A binder for this site on 60S ribosomal protein L23a had to cover a chemically mixed surface. Hydrophobic side chains from a helix and a neighbouring strand lay among polar and charged groups, and burying the former risked stripping water from the latter without offering them a partner. The binder was a nanobody, numbered here sequentially along its chain rather than by an antibody scheme. All structures and outcomes below were model predictions, and none had been checked by experiment.

Target sequence: MKKKEDNNTLVFIVDVKANKHQIKQAVKKLYDIDVAKVNTLIRPDGEKKAYVRLAPDYDALDVANKIGII

Starting nanobody: QVQLVESGGGLVQAGGSLRLSCAASGRTSEIEATGWFRQAPGKEREIVGAIHWEVGIIYYADSVRGRVTISRDYAQNTVYLQMNSLKPEDTAVYYCAAAGRGKGGPISRLSTYTYWGQGTQVTVSS

The two are predicted to dock like this:
């Protein structure tokens, strides 16, 4: 289970102009969950990905199933 | 200040697909999120899904998970609801709604949404 920390993270495609604070606020409001940290990466194809780590009392796999992204 | 117009509703056979459009006009810079809702006869209006305009992330309700896709055309201020594998129970009036900046609240709550379209009928026959 060494990858549970890596798996407590949801991945979203976001608008390239969205910053970490906007993404954190949007995810919290949109899914009614607590967010611990947001990191972003812009892919070579121009898509921006957001890596949203959830607070410890949320499980990313459970949340992903509940909101329908897996 | 913000006007929403749905289109694309109609009659479709079970198993079919339909794409709804929600065109926004007016002070569209006030829009924080667009939600799709539906109301079947004798039932309460329920959320189908929503998209956050600024960041572009999307929520889907459990009842439609895996069968719908929301997308946005930024150039035309239009949000789409693509519905696949339609069932007779998807028959309803579908509404587009928008939440304005500063109108915080859960996206599943009807009171979060300030602007509403007139609705478009979707009828799924067997």
């Amino acid at each position: 289970m060494k990858k549970k920390e890596d798996n407590n993270t949801l991945v979203f495609i976001v608008d390239v102009k969205a910053n970490k604070h906007q993404i954190k606020q949007a995810v919290k409001k949109l899914y009614d969950i607590d967010v611990a940290k947001v990191n972003t990466l812009i892919r070579p194809d121009g898509e921006k990905k957001a890596y949203v780590r959830l607070a410890p009392d949320y499980d990313a796999l459970d949340v992903a199933n509940k909101i329908g992204i897996i | 200040q913000v006007q929403l117009v749905e289109s694309g509703g109609g009659l479709v056979q079970a198993g079919g697909s339909l794409r709804l459009s929600c065109a926004a006009s007016g002070r569209t810079s006030e829009i924080e999120a667009t939600g799709w809702f539906r109301q079947a006869p004798g039932k309460e209006r329920e959320i189908v899904g929503a998209i956050h305009w600024e960041v572009g992330i999307i929520y889907y309700a459990d009842s439609v998970r895996g069968r719908v896709t929301i997308s946005r055309d930024y150039a035309q201020n239009t949000v789409y609801l693509q519905m696949n594998s339609l069932k007779p129970e998807d028959t309803a009036v579908y509404y587009c709604a928008a939440a304005g900046r500063g109108k915080g609240g859960p996206i599943s709550r009807l009171s979060t949404y300030t602007y509403w379209g007139q609705g478009t009928q979707v009828t799924v026959s067997s």

At the start, the nanobody met the target mostly through CDR2. Its Val55 lay against the target's Ala18, Gln22, Ile23 and Ala26 and shared a main-chain hydrogen bond with Asp15. Binder residues His52, Glu54 and Ile57 reached the target's Ala26, Gln22 and Phe12, respectively. Elsewhere, CDR1 Glu32 formed a salt bridge with target Lys29, framework Tyr74 hydrogen-bonded to target Asp15, and CDR3 Ile107 rested on target Leu30. Each variant was built on the running best and compared with it.

G56T+I57M, both in CDR2, ranked lower than the starting design. Binder Gly56 had only grazed target Ile13, while Ile57 had leaned on target Phe12. The variant could not be docked reliably, so there were no new contacts to read. Either a branched residue replacing glycine or a flexible methionine replacing isoleucine might have disturbed the loop.

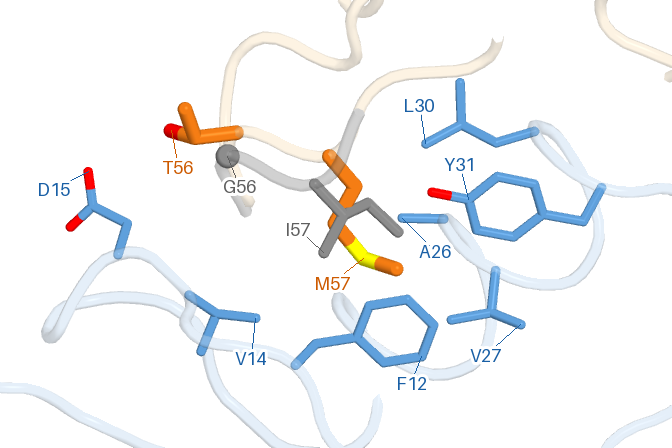
G56T+I57M near target Phe12, Val14 and Asp15, with old side chains in gray, new ones in orange and target residues in blue. Each close-up shows one of several predicted models, with close polar atoms joined by dashes; the discussion ignores those that don't recur across predictions.

E54G+V55T left the ranking about where it was. Glycine at binder position 54 gave up the hydrogen bond and side-chain contact with target Gln22 and merely brushed Asp15 and Ala18. Threonine, close to valine in shape, preserved the contacts of position 55. Binder Ile57 reached target Val14 and the backbone of binder Lys103 bonded to target Lys29, while binder Tyr74 lost its packing against target Asp15. Gains and losses may have cancelled.

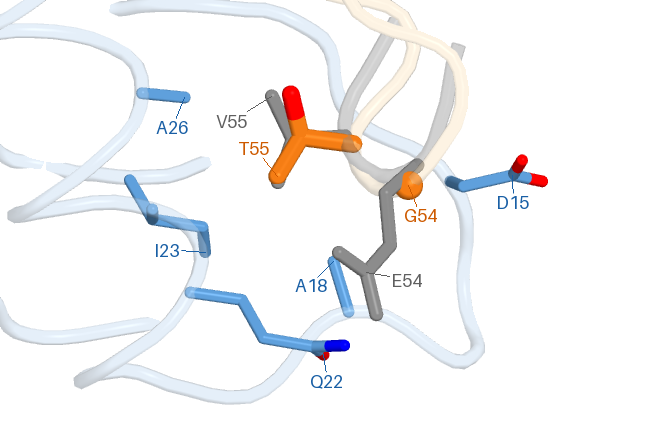
E54G+V55T with target Asp15, Ala18, Gln22, Ile23 and Ala26.

For V55M+Y59L, again in CDR2, the predicted effect was negative, and the model settled on no trustworthy complex. Binder Val55 had been closely surrounded by the target's helix and adjoining loop, so a longer methionine may not have fitted. Binder Tyr59 had made no consistent contact with the target, but its replacement could also have contributed.

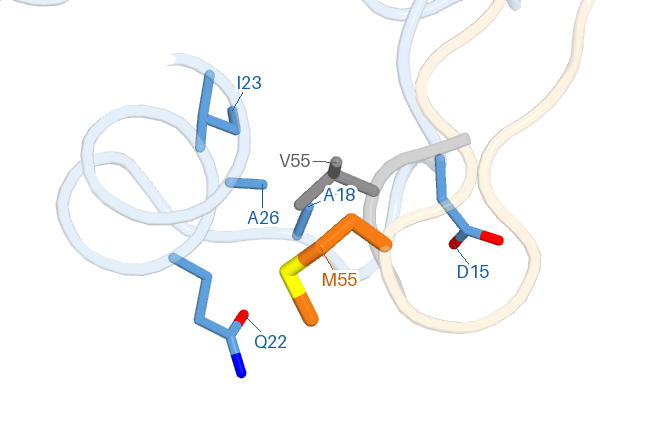
V55M beside target Ala18, Gln22, Ile23 and Ala26.

E54V on its own made no appreciable difference to the ranking. Valine still lay against target Gln22 but could not hydrogen-bond to it as the binder's glutamate had. That bond apparently added little, perhaps because both groups could be satisfied equally well by water.

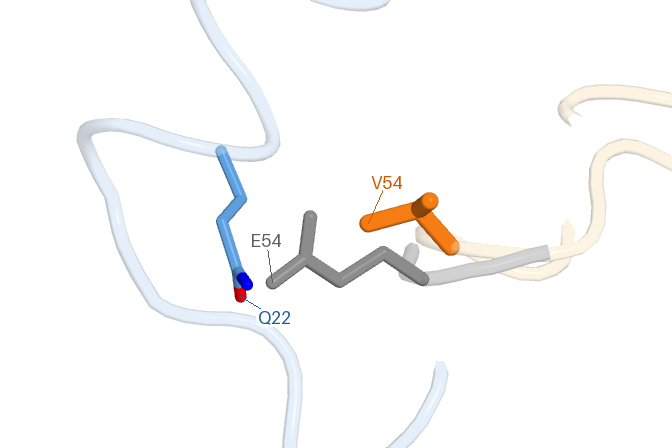
E54V next to target Gln22.

The I57Y variant ranked lower. Binder Ile57 had offered a compact aliphatic surface to target Phe12, and with tyrosine in its place the binding geometry became uncertain. Aromatic rings often pair well, but a rigid ring tipped with a hydroxyl was probably too much for this hydrophobic space.

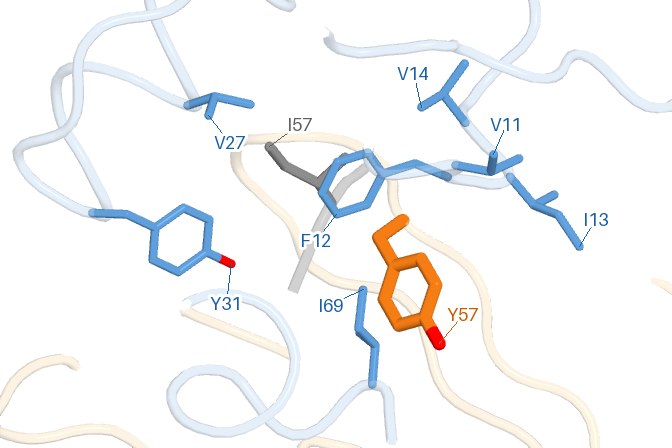
I57Y among target Phe12, Val14, Val27 and Tyr31.

G56I had a negative predicted effect. The faint contact between binder Gly56 and target Ile13 might have suggested room for a hydrophobic side chain, yet no dependable complex emerged. Both β-branched replacements here had now coincided with that result, suggesting that the loop needed glycine's small size or its backbone freedom.

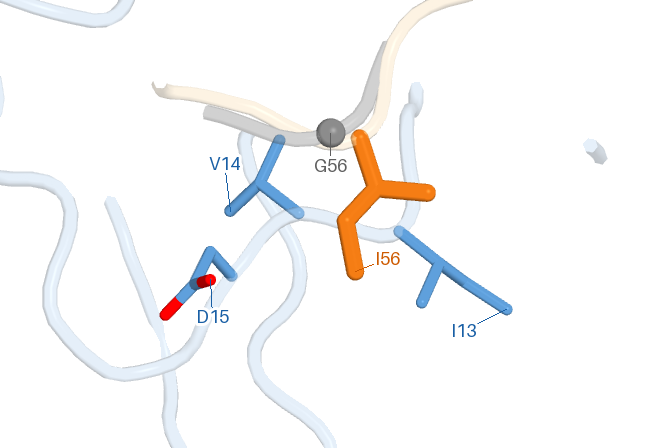
G56I alongside target Ile13, Val14 and Asp15.

Reversing a CDR2 charge with E54K was essentially neutral. The binder's lysine lost the hydrogen bond to target Gln22 and only skimmed that residue, Asp15 and Ala18. It formed no salt bridge with the aspartate. Since acidic, basic and hydrophobic side chains had ranked alike, charge seemed to matter little at position 54.

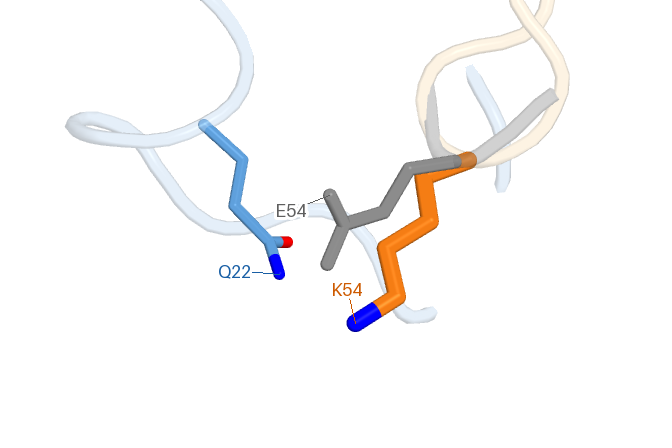
E54K close to target Gln22.

With V55Y, the design ranked lower and could no longer be placed convincingly on the target. The binder's valine had fitted among target Ala18, Gln22, Ile23 and Ala26 while its backbone bonded to Asp15. A tyrosine ring likely exceeded that space, and making room would have pulled the backbone away from its partner.

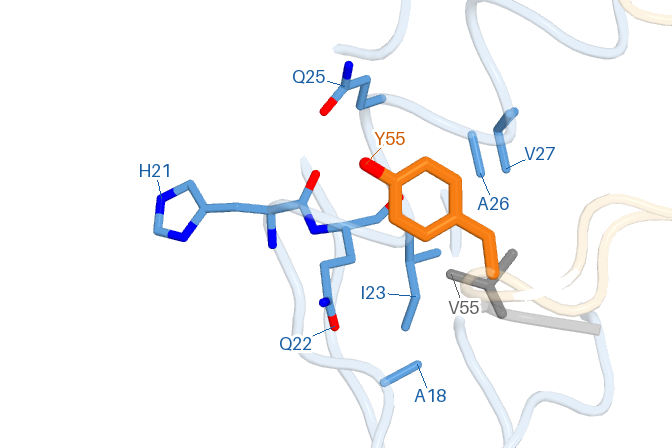
V55Y laid onto the earlier design's pose, with target Ala18, Gln22, Ile23 and Ala26.

The predicted effect of I57R+Y59I was negative. No credible arrangement of the two proteins replaced the one in which binder Ile57 touched target Phe12. A charged guanidinium group would be costly to bury on that hydrophobic surface, although the simultaneous loss of binder Tyr59 left the cause open.

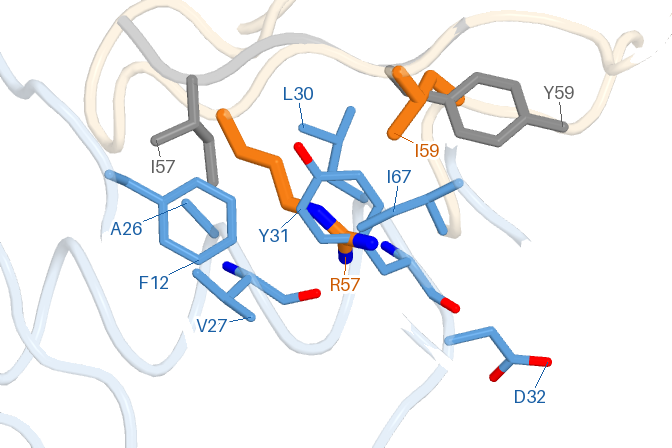
I57R+Y59I superposed on the earlier design's pose, near target Phe12, Leu30 and Tyr31.

I57R+Y59T also ranked below the running best, again without a well-defined complex. Making binder position 59 polar instead of hydrophobic did not change the result. Arginine facing target Phe12 remained the natural suspect, but both variants had also removed the binder's tyrosine.

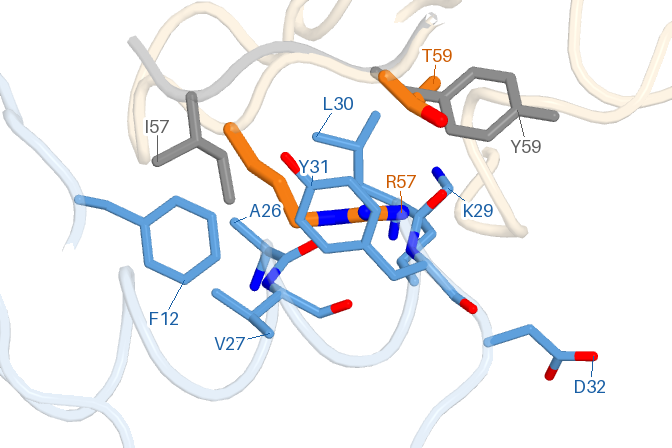
I57R+Y59T overlaid on the earlier design's pose, near target Phe12, Leu30 and Tyr31.

V55T, now alone, had a positive predicted effect and became the running best. Binder Thr55 retained the main-chain bond to target Asp15 and the contacts with Ala18, Gln22, Ile23 and Ala26. What changed lay elsewhere: binder Ile57 extended its reach to target Val14 and Ile23, and the backbone of binder Lys103 bonded to target Lys29. Threonine kept valine's outline while adding a hydroxyl, which may have suited this partly polar niche and let the loops settle closer. In hindsight, E54G had probably offset this benefit in the earlier pair.

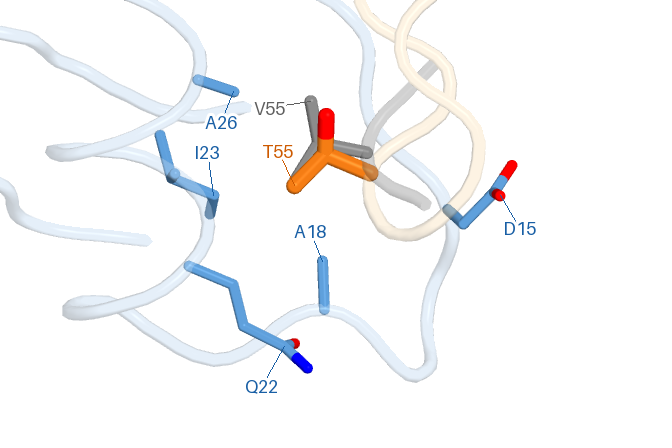
V55T surrounded by target Asp15, Ala18, Gln22, Ile23 and Ala26.

In CDR3, I107W ranked lower than the new running best. Tryptophan touched target Leu30 just as the binder's isoleucine had, so the larger ring found no additional partner. Meanwhile binder Thr55 lost contact with target Ala26, suggesting that the bulk had nudged CDR2 out of its seat.

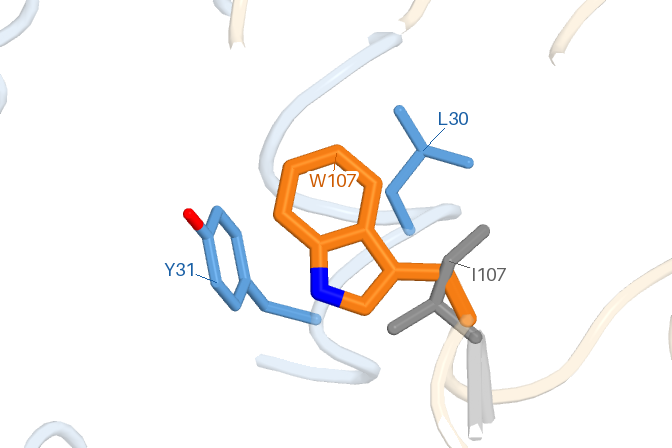
I107W by target Leu30 and Tyr31, with the old binder laid onto the new pose.

I58T+G104S, spanning CDR2 and CDR3, ranked higher, and both mutations were carried forward. Binder position 58 kept its backbone hydrogen bond to target Tyr31, and Ser104 only grazed target Lys29, as glycine had. Framework Arg72 gained a salt bridge with target Asp15, while binder Ile57 slipped off target Ile23. The mutated residues' own contacts did not explain the gain, and neither could be credited separately.

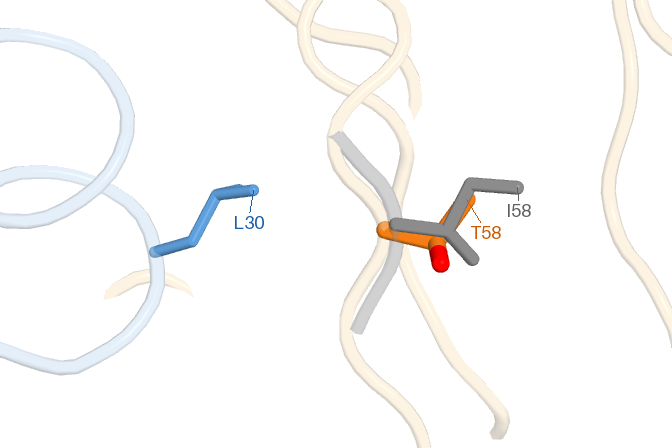
I58T in the vicinity of target Leu30.

P106R, in CDR3, scarcely moved the ranking and was not kept. The binder's proline had had no persistent partner, and arginine approached target Asp32 only glancingly, without a salt bridge. Binder Ile57 regained target Ile23, but binder Glu54 lost its hydrogen bond to target Gln22. Placing opposite charges near each other was not enough here.

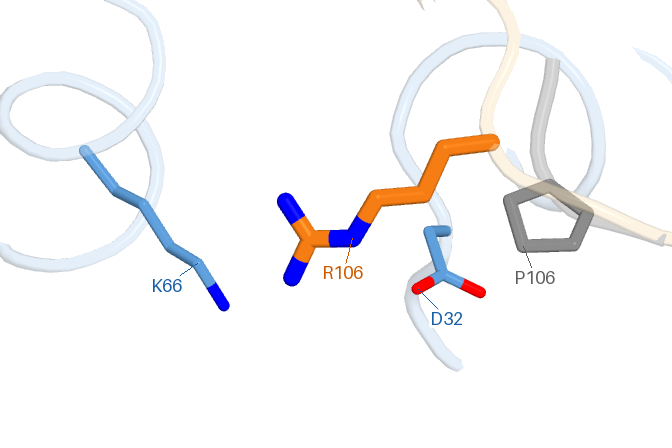
P106R with target Asp32 and Lys66.

For S104L the predicted effect was negative. Leucine made fuller contact with target Lys29 than the binder's serine had, and binder Tyr74 again lay against target Asp15. However, binder Lys103 lost its backbone bond to target Lys29, and framework residues Arg72 and Arg65 lost their salt bridge to target Asp15 and contact with target Ile67, respectively. The larger side chain seemed to have gained local packing by displacing more useful interactions.

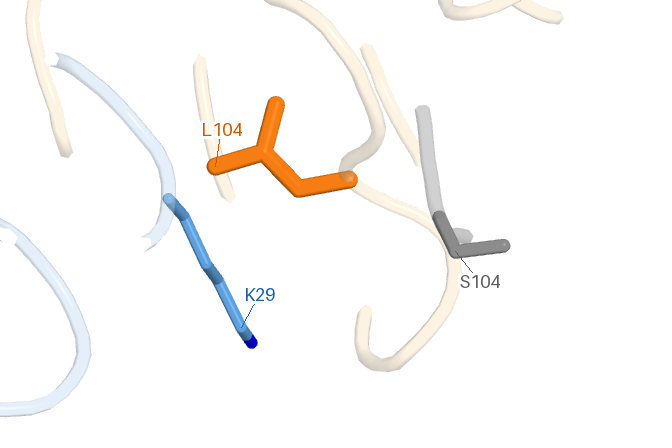
S104L against target Lys29, with the old binder fitted onto the new pose.

Repeated on the current background, E54V again ranked level with the running best. The binder's hydrogen bond to target Gln22 gave way to nonpolar contact with the same residue, and binder Tyr59 came to rest on target Leu30. The exchange appeared even, and glutamate stayed.

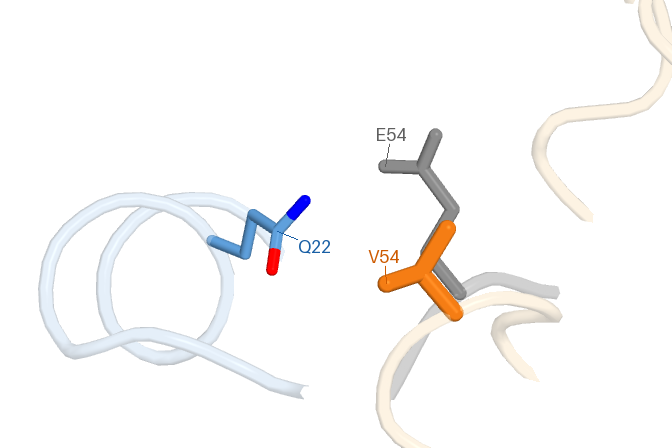
E54V facing target Gln22.

E54A ranked higher and was adopted. Like valine, the binder's alanine traded the hydrogen bond to target Gln22 for simple packing, with no other change in contacts. A methyl group may have covered the glutamine without valine's branching, glycine's looseness or the cost of partly burying a charge. The contacts alone did not distinguish alanine from valine.

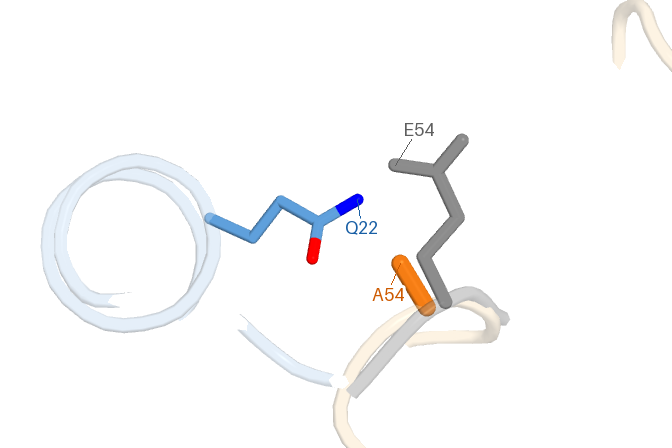
E54A adjacent to target Gln22.

T55V+K103S had a negative predicted effect. Binder Val55 kept the threonine's contacts and added target Val14, while binder Ser103 retained the backbone bond to target Lys29 and made a further hydrogen bond to it. Binder Ile57 and Tyr59 picked up target Tyr31 and Ile67, respectively. Against this, binder Ala54 left target Gln22, binder Ile57 left target Val14, and binder Ile107 lost a contact it had by then acquired with target Lys29. Undoing the favourable V55T was a plausible cause, though this pair did not isolate it.

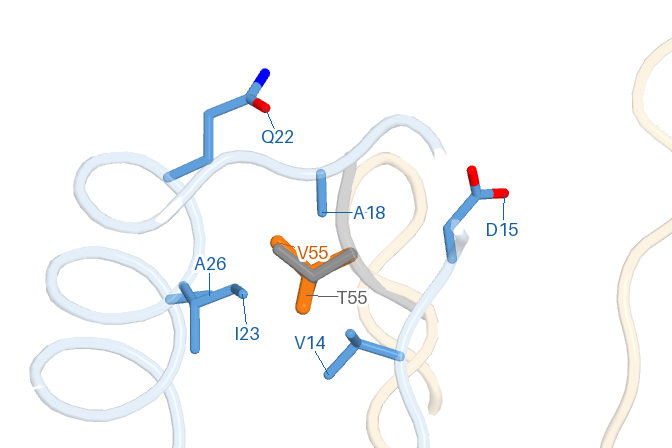
T55V amid target Val14, Asp15, Ala18, Gln22, Ile23 and Ala26.

K103S+I107L, both in CDR3, ranked higher and became the running best. Binder Ser103 again added a hydrogen bond to target Lys29, and the mutation removed a positive charge from beside that lysine. Binder Leu107 kept the contacts with target Lys29 and Leu30 and gained a main-chain hydrogen bond with Lys29. Binder Ile57 also reached target Tyr31, and binder Pro106 met target Asp32. Leucine branches farther from the backbone than isoleucine, which may have let the loop approach the end of the helix, but the gain belonged to the pair.

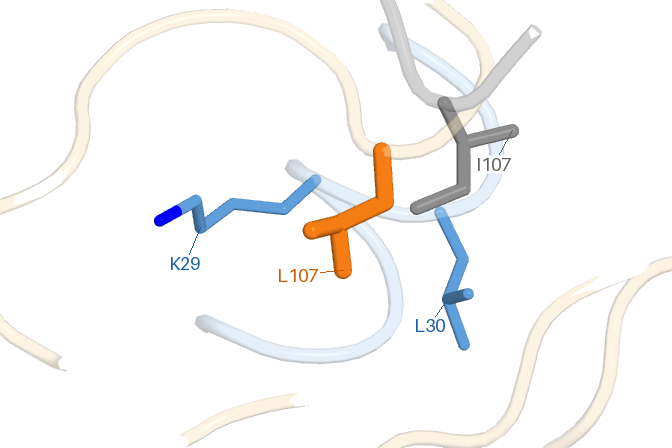
I107L at target Lys29 and Leu30.

This variant was the best overall. It carried E54A+V55T+I58T+K103S+G104S+I107L, ranked far higher than the starting nanobody, and had a confidently predicted interface.

Final nanobody: QVQLVESGGGLVQAGGSLRLSCAASGRTSEIEATGWFRQAPGKEREIVGAIHWATGITYYADSVRGRVTISRDYAQNTVYLQMNSLKPEDTAVYYCAAAGRGSSGPLSRLSTYTYWGQGTQVTVSS

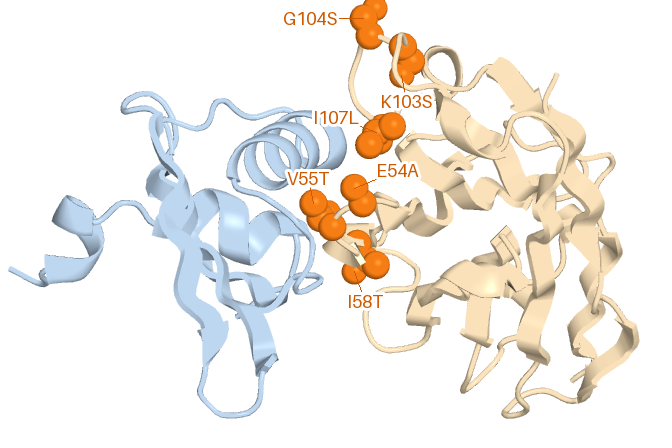
The whole final complex, with the target in pale blue, the binder in pale orange and the side chains that differ from the start as orange spheres.

Taken together, the predictions favoured a compact CDR2 fitted closely to the target's helix and strand. Binder position 55 did best with threonine, small and β-branched, nestled among target Ala18, Gln22, Ile23 and Ala26 with its backbone bonded to Asp15. Alanine was preferred at binder position 54, against target Gln22, and glycine at 56. Binder Ile57 supplied aliphatic surface to target Phe12, Val14, Leu30 and Tyr31, supported by binder Tyr59 on the last two and by the backbone bond from binder Thr58 to target Tyr31.

The other focus was target Lys29, where the favoured design combined a salt bridge from binder Glu32, hydrogen bonds from binder Ser103 and a main-chain bond from binder Leu107, whose medium-sized side chain also covered target Leu30. Binder His52 on target Ala26 and binder Pro106 on target Asp32 filled out the interface. From the framework, Tyr74 bonded to target Asp15, and Arg65 to the backbone of target Lys66 and Ile67.

The predictions mainly disfavoured added bulk: tyrosine at binder position 55 or 57, isoleucine at 56, leucine at 104 and tryptophan at 107. Methionine at 55 or 57 and arginine at 57 also looked unpromising, though they were seen only in pairs, and a new positive charge at 54 or 106 brought no gain. The modelled target rewarded small and medium side chains that left the nanobody's backbone close enough to form hydrogen bonds.